# Designing a minibinder for a Deinococcus DUF402 domain-containing protein

Target sequence: MKHKRFDHRNWSRAESDSQVRCDLPGSVLVDDRAGPVTQPLIRAFGDQYLTLLDSGFRWIYVQPTGRHHALTVMLDAAGRPVQLYVDTALDSGLDPDGWPYMTDLYLDVLAVCDANWQVTATQLKDEDEWWAAKQTGELSPEHAALAWAEAERVVIALQRGDFAPLAVVREYLAHSSEHAP

Starting binder: QRFAEFLKYLDPEEMISFYKELKEILIDLKKNGPGSVNPEEYERQLARLKKQMAALNKEAKKYGIDLANV

Predicted complex (target, then binder):
């Protein structure tokens, strides 16, 4: 199992970034806006390629307390959602420096949405990595089963429009927009 | 494909536990209905869970266990 941190202060693709941590009821949120990006991040989703990171893009992380998942919302420079990325996790918490971590279960859910934040497609990611971690003993059969069940719950919730961490991000963004000049 | 191979590594107690997790998801999906998903996607959700549960029960039957009875 892998200790994964939501900390991009040393993001190799960007010359700089600004990162803010917010403590919310039942969640920790990290809002990271990239400065100049020297290596854009481009990834396939089905038949299309998505730019997930370029200059001025934002990645917003939500880590719900006591849940087996964490959400990253990847926004373009105009604030439009490009991709939703959900990690499956055994547990989560804060490191000694106060920053959020999770114990990664390797299996991920990707989603894309329309301009109204309605999820239009989902995709299971890193099934091969999840399998490889099981084969090496990094992931027990019990934890591998947990990851699979959680990914199914996440896909269903995303498609149904009731995935709670997404609502947290949307409320956060709406509040920030009210205070913009 | 990785899912089917994974099932072969579960012991009987892990099979029972995993089946109960998937069954709970299926029960909740049926109770909550499609929500905002279209009917075709909702049916795909139901079918996917049922297929996974059936595959797991097939593995369990190799140990003399019928998960439909747990």
């Amino acid at each position: 199992m892998k200790h994964k941190r939501f900390d991009h202060r040393n993001w190799s693709r960007a010359e700089s970034d600004s990162q803010v941590r917010c403590d919310l009821p039942g969640s920790v949120l990290v809002d990271d806006r990239a400065g100049p990006v020297t290596q854009p991040l481009i990834r396939a989703f089905g038949d299309q390629y998505l730019t997930l990171l370029d200059s001025g893009f934002r990645w917003i992380y939500v880590q719900p307390t006591g849940r087996h998942h964490a959400l990253t919302v990847m926004l373009d420079a105009a604030g439009r959602p490009v991709q939703l990325y959900v990690d499956t996790a055994l547990d989560s918490g804060l490191d000694p420096d106060g920053w959020p971590y999770m114990t990664d279960l390797y299996l991920d859910v990707l989603a894309v949405c329309d301009a109204n934040w309605q999820v239009t497609a989902t995709q299971l990611k890193d099934e091969d990595e999840w399998w490889a971690a099981k084969q090496t003993g990094e992931l027990s059969p019990e934890h591998a089963a947990l990851a699979w069940a959680e990914a199914e719950r996440v896909v269903i919730a995303l498609q149904r429009g009731d995935f709670a961490p997404l609502a947290v991000v949307r409320e956060y963004l709406a509040h920030s927009s009210e205070h913009a000049p | 494909q990785r899912f089917a191979e994974f099932l072969k590594y579960l012991d009987p107690e892990e099979m029972i536990s995993f089946y109960k997790e998937l069954k709970e998801i299926l029960i909740d999906l049926k109770k909550n209905g499609p929500g905002s998903v279209n009917p075709e996607e909702y049916e795909r959700q139901l079918a996917r869970l049922k297929k996974q549960m059936a595959a797991l029960n097939k593995e369990a039957k190799k140990y003399g266990i019928d998960l439909a009875n747990v």

Every structure and binding outcome described here is a computational prediction, not a measurement.

## Round 1

Problem: Binder loop residue V37 rests against target Q159. What does V37L do?

Solution: It underperforms the reference, here the starting design, in silico. L37 still meets Q159, but binder R2 loses its backbone hydrogen bond to target E127. The extra bulk may shift the binder slightly.

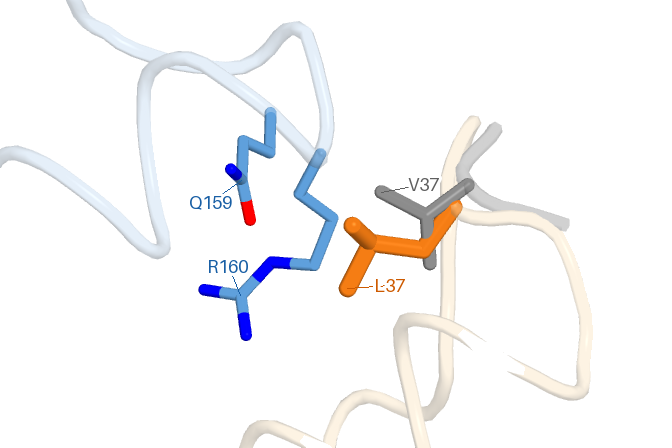
V37L near target Q159 and R160, with the old side chain gray, the new one orange and target residues blue. Here and below, any dashes link polar atoms that lie close in one sampled model; the text goes by what most predictions agree on, which may be fewer bonds.

## Round 2

Problem: Binder R2 contacts target E127, D128 and W131, L10 touches target P141, and I25 lies against target A149 and R153. How does R2L/L10W/I25D fare?

Solution: Predicted binding is greatly reduced, and no reliable pose emerges. Losing the salt bridge to D128, enlarging position 10 and charging a packing site could each contribute.

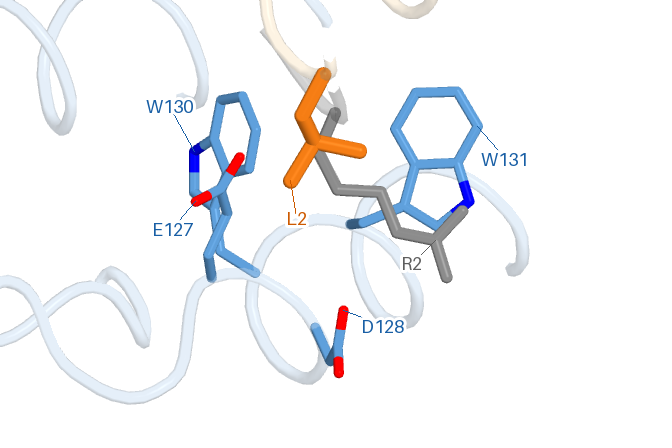
R2L overlaid on the reference pose, near target E127, D128 and W131.

## Round 3

Problem: Binder R2, I25 and V37 meet the target around E127, A149 and Q159, respectively. What follows from R2N/I25Q/V37Q?

Solution: The variant underperforms in silico. It docks differently, with Q25 hydrogen-bonding to the target backbone at G26 and T65, and Q37 touching target L90. Together, these polar replacements probably weaken the original fit.

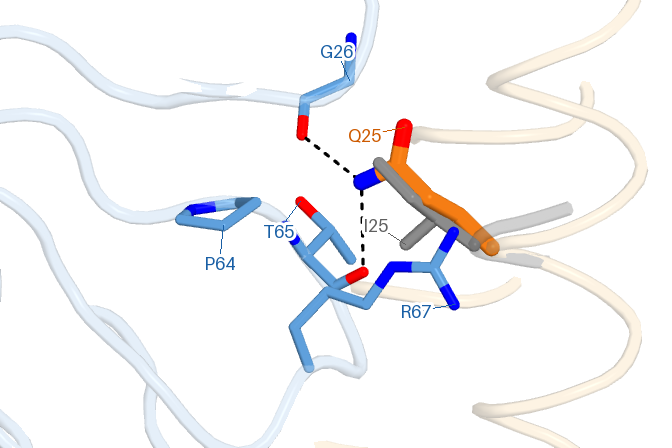
I25Q near target G26 and T65, with the reference binder overlaid on the variant's pose.

## Round 4

Problem: In the binder's first helix, F3 touches target W148, F6 nestles among target W130, W131, K134, P141, A144 and A145, and Y9 lies on W131 and K134. What about F3N/F6V/Y9E?

Solution: This is predicted to be severely damaging. The binder finds no dependable placement, plausibly because so much aromatic surface disappears at once.

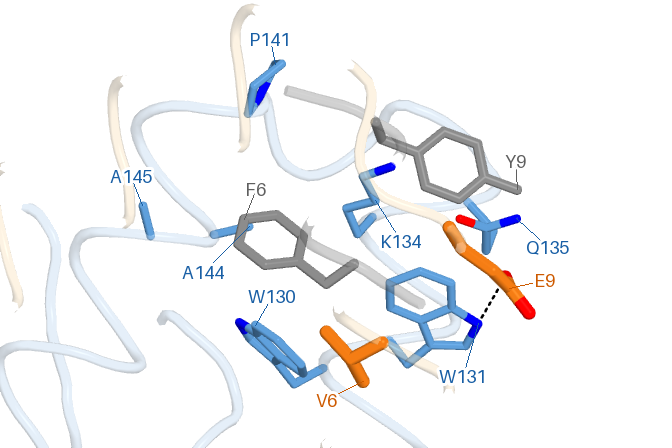
F6V and Y9E near target W130, W131 and K134.

## Round 5

Problem: Binder Q52, in the third helix, hydrogen-bonds to target W148 and E152. What is the effect of Q52G?

Solution: Predicted binding is reduced. G52 makes no lasting contact, and binder E41 and Q45 lose their hydrogen bonds to target Q159. Glycine removes a polar side chain and may also loosen the helix.

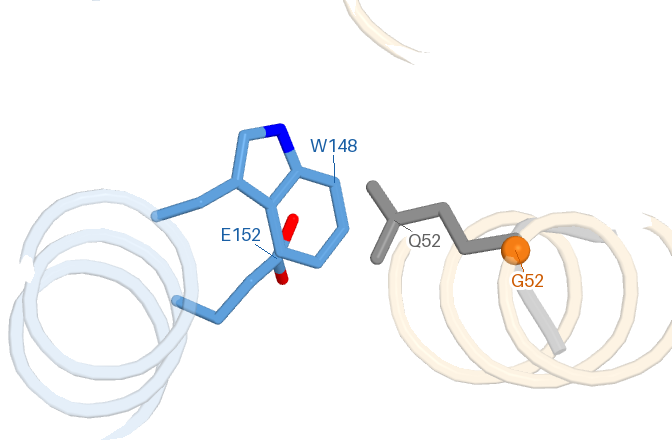
Q52G beside target W148 and E152.

## Round 6

Problem: Binder L10, in a loop, touches target P141. How does L10F compare?

Solution: It underperforms in silico. F10 reaches target A145 as well as P141, but binder R2 loses target E127 and binder F6 loses target K134. The ring may gain its contact at its neighbors' expense.

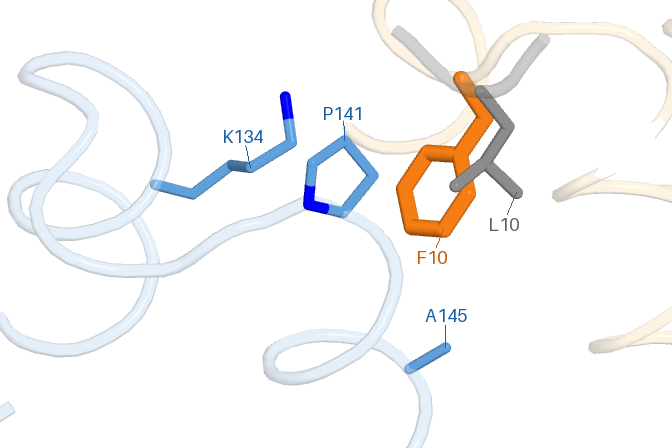
L10F near target K134, P141 and A145.

## Round 7

Problem: Binder F6 sits between the target's W130/W131 pair and its A144/A145 patch. What does F6V do alone?

Solution: The change is predicted to be highly damaging. V6 keeps only the tryptophan contacts, suggesting that valine is too short to fill this largely hydrophobic pocket.

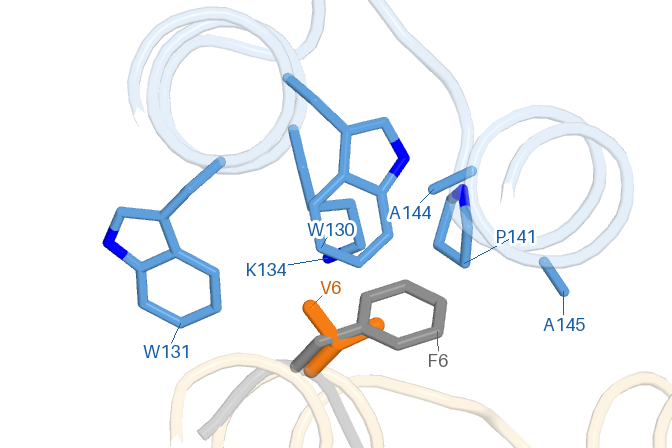
F6V among target W130, W131, A144 and A145.

## Round 8

Problem: Binder E5 and Y9 lean on target W131, while E21 touches target A149 and forms a salt bridge with target R153. What comes of E5P/Y9F/E21Y?

Solution: Predicted binding is sharply reduced. P5 leaves the interface, F9 keeps only W131, and Y21 meets target A145, L146 and A149 without the salt bridge. That loss and a helix-disrupting proline are both suspects.

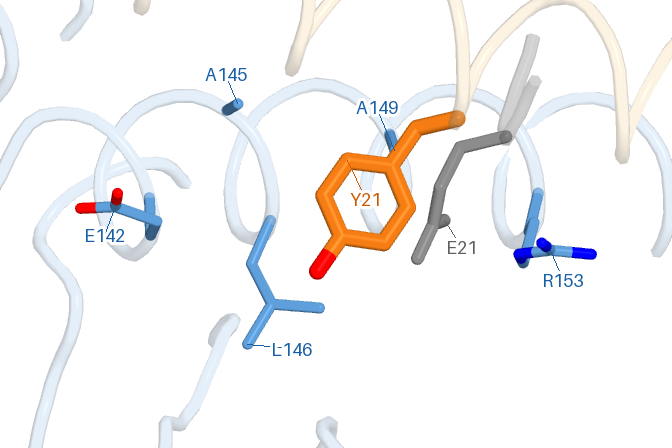
E21Y near target A145, L146, A149 and R153.

## Round 9

Problem: Binder Q45, in the third helix, hydrogen-bonds to target Q159. How does the similarly shaped glutamate of Q45E perform?

Solution: It underperforms badly in silico. E45 touches target I156 but loses the hydrogen bond and sits near target E152, where like charges probably repel.

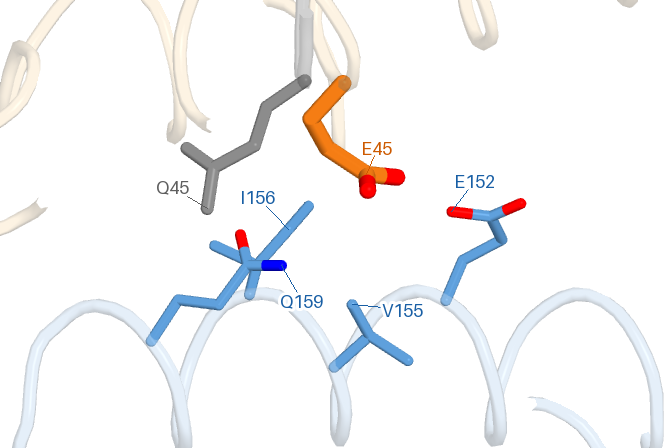
Q45E near target E152, I156 and Q159.

## Round 10

Problem: Binder L10 touches target P141, Q45 bonds to target Q159, and Q52 bonds to target W148 and E152. What does L10Q/Q45S/Q52L bring?

Solution: The combination is predicted to be very damaging. S45 preserves the bond to Q159, but Q10 and L52 merely graze the target. Leucine's inability to replace the Q52 hydrogen bonds may be part of the cause.

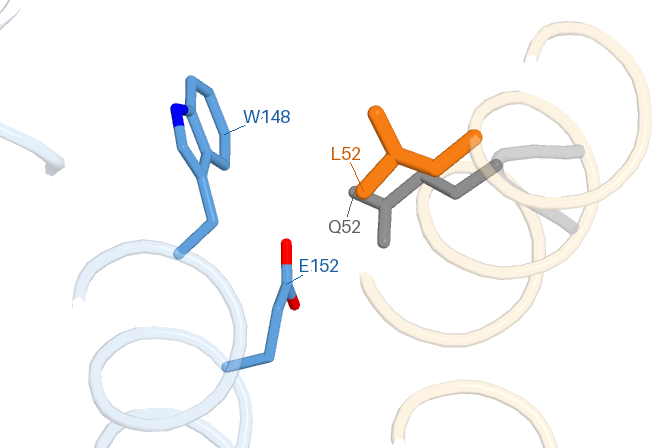
Q52L beside target W148 and E152.

## Round 11

Problem: Binder F3 lies against target W148. What happens with F3L?

Solution: It is predicted to be tolerated, with no clear gain, so the reference stays. L3 still contacts W148, suggesting that a nonpolar side chain suffices without a ring.

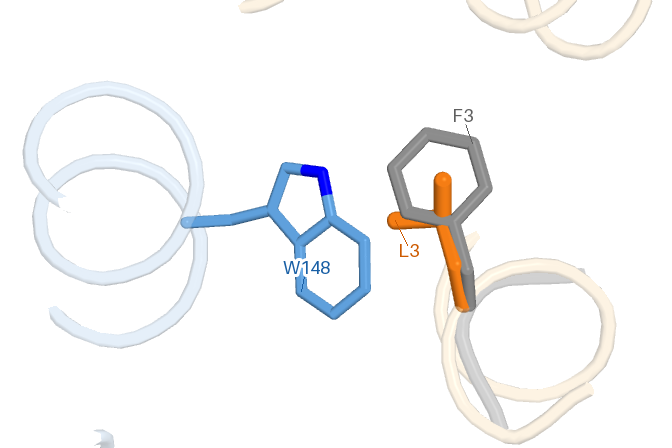
F3L beside target W148.

## Round 12

Problem: Binder Y9 rests on target W131 and K134. How does Y9Q fare?

Solution: It outperforms the starting design in silico and becomes the reference. Q9 keeps the W131 contact and hydrogen-bonds to target K134 and Q135. Its flexible amide seems well suited to this polar pocket rim.

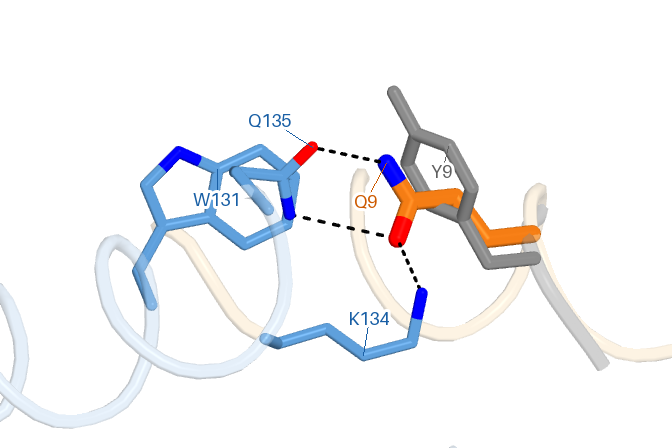
Y9Q near target W131, K134 and Q135.

## Round 13

Problem: Binder N32, late in the second helix, only brushes target R160. What does N32K do?

Solution: Predicted binding is essentially unchanged, and the reference stands. K32 lies against R160, and binder G33 gains a backbone hydrogen bond to it. Bringing positive charges together may offset these gains.

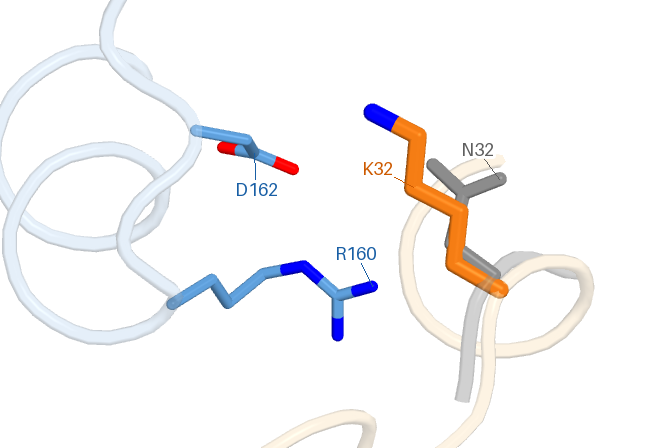
N32K near target R160 and D162.

## Round 14

Problem: Near binder N32, loop residue S36 hydrogen-bonds to the backbone of target R160, and V37 touches target Q159. What about N32K/S36N/V37A?

Solution: This is predicted to be advantageous and becomes the reference, retaining Y9Q. N36 hydrogen-bonds to target Q118, while N36 and A37 pair backbone to backbone with R160 and Q159, respectively. K32 lies against R160 despite their like charges. Since N32K alone made little difference, a closer-fitting loop is the likely explanation, though no single change can be credited.

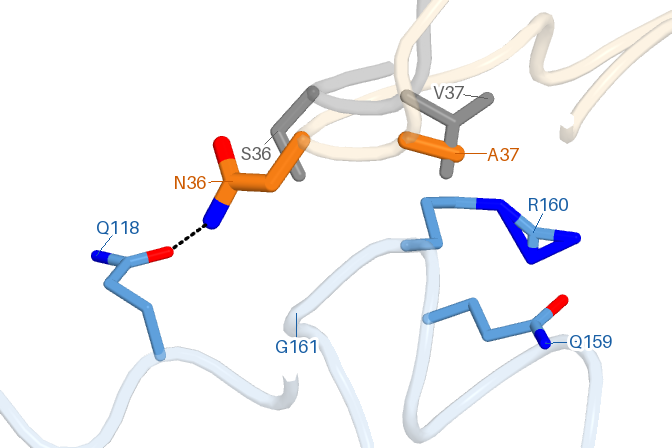
S36N and V37A near target Q118, Q159 and R160.

## Round 15

Problem: Binder F6 occupies the pocket by target W130, I25 meets target A149 and R153, and L49 touches target E152. How does F6Y/I25Q/L49F compare?

Solution: Predicted binding is strongly reduced. Yet Y6 hydrogen-bonds to the target backbone at P141 and A145, Q25 does so at A149, and F49 adds contact with target I156. These contacts do not explain the drop, though burying polar groups may be costly.

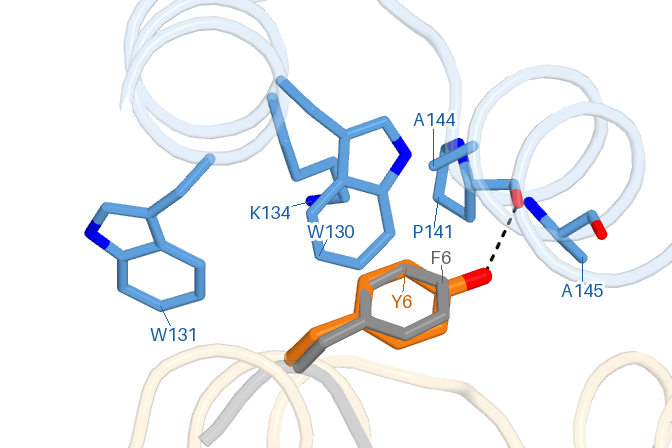
F6Y among target W130, W131, P141 and A145.

## Round 16

Problem: Binder F6 fills its pocket, while L10 and G35 now just skim target P141 and R160, respectively. What results from F6Y/L10M/G35Q?

Solution: The variant underperforms in silico. Y6 bonds to the backbone of target A145 but loses target W131, and M10 has no stable contact. Q35 bonds to the R160 backbone, while binder N36 loses its bonds to R160 and target Q118. Either the pocket or the loop may be disturbed.

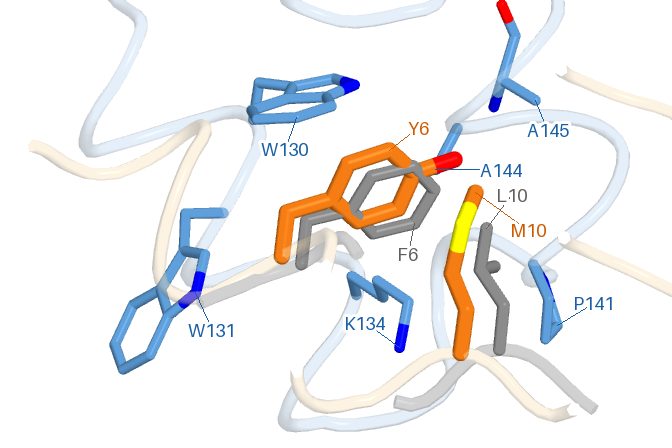
F6Y and L10M near target W131, P141 and A145.

## Round 17

Problem: Binder Q45 touches target I156 and hydrogen-bonds to target Q159. What does Q45R do?

Solution: It is predicted to be tolerated, and the reference is kept. R45 forms a salt bridge with target E152 and lies along V155, I156 and Q159. Both it and binder E41 now lack hydrogen bonds to Q159, so gains and losses may cancel.

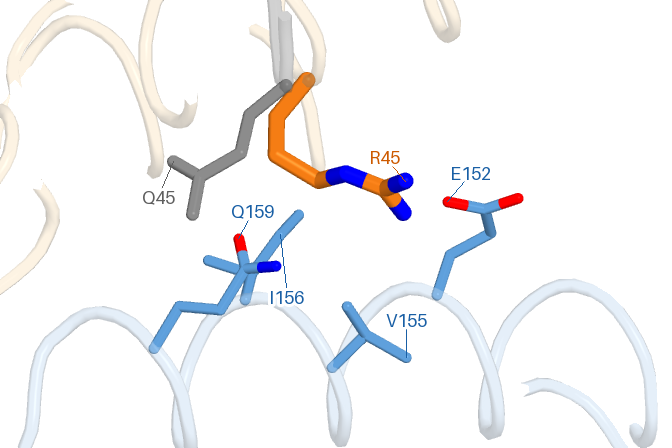
Q45R near target E152, V155, I156 and Q159.

## What this target wants

The best design carries Y9Q/N32K/S36N/V37A. It far outperforms the start in silico, with a confidently predicted interface.

Final binder: QRFAEFLKQLDPEEMISFYKELKEILIDLKKKGPGNANPEEYERQLARLKKQMAALNKEAKKYGIDLANV

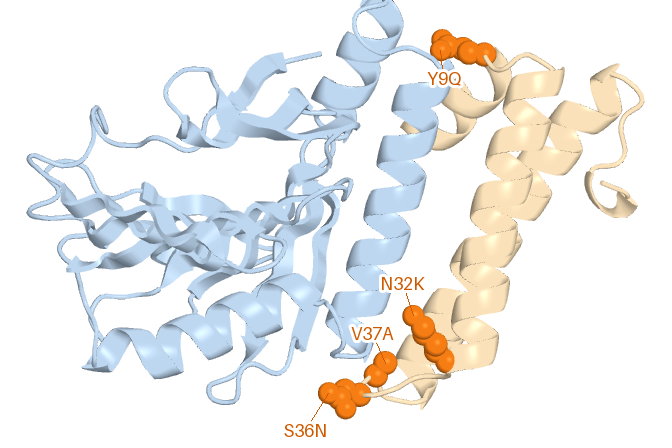
The final complex, with the target pale blue, the binder pale orange and side chains that differ from the start as orange spheres.

The predictions favor phenylalanine at binder position 6, filling the pocket by target W130 and W131, and glutamine at 9, bonding to its rim. Position 3 accepts phenylalanine or leucine against target W148. In the binder's loop, N36 with a small A37 is favored, allowing backbone pairing with target Q159 and R160.

Near target E152, the predictions favor glutamine or arginine at binder position 45 and glutamine at 52. The best design also keeps salt bridges from binder R2, E21 and R48 to target D128, R153 and E152, respectively, and nonpolar contacts from binder F18, I25, L29 and L49, although none of these was tested alone.

The predictions argue against valine at binder position 6, glutamate at 45, glycine at 52 and extra bulk at 10 or 37. Added contacts alone do not ensure better predicted binding, especially when existing ones are displaced.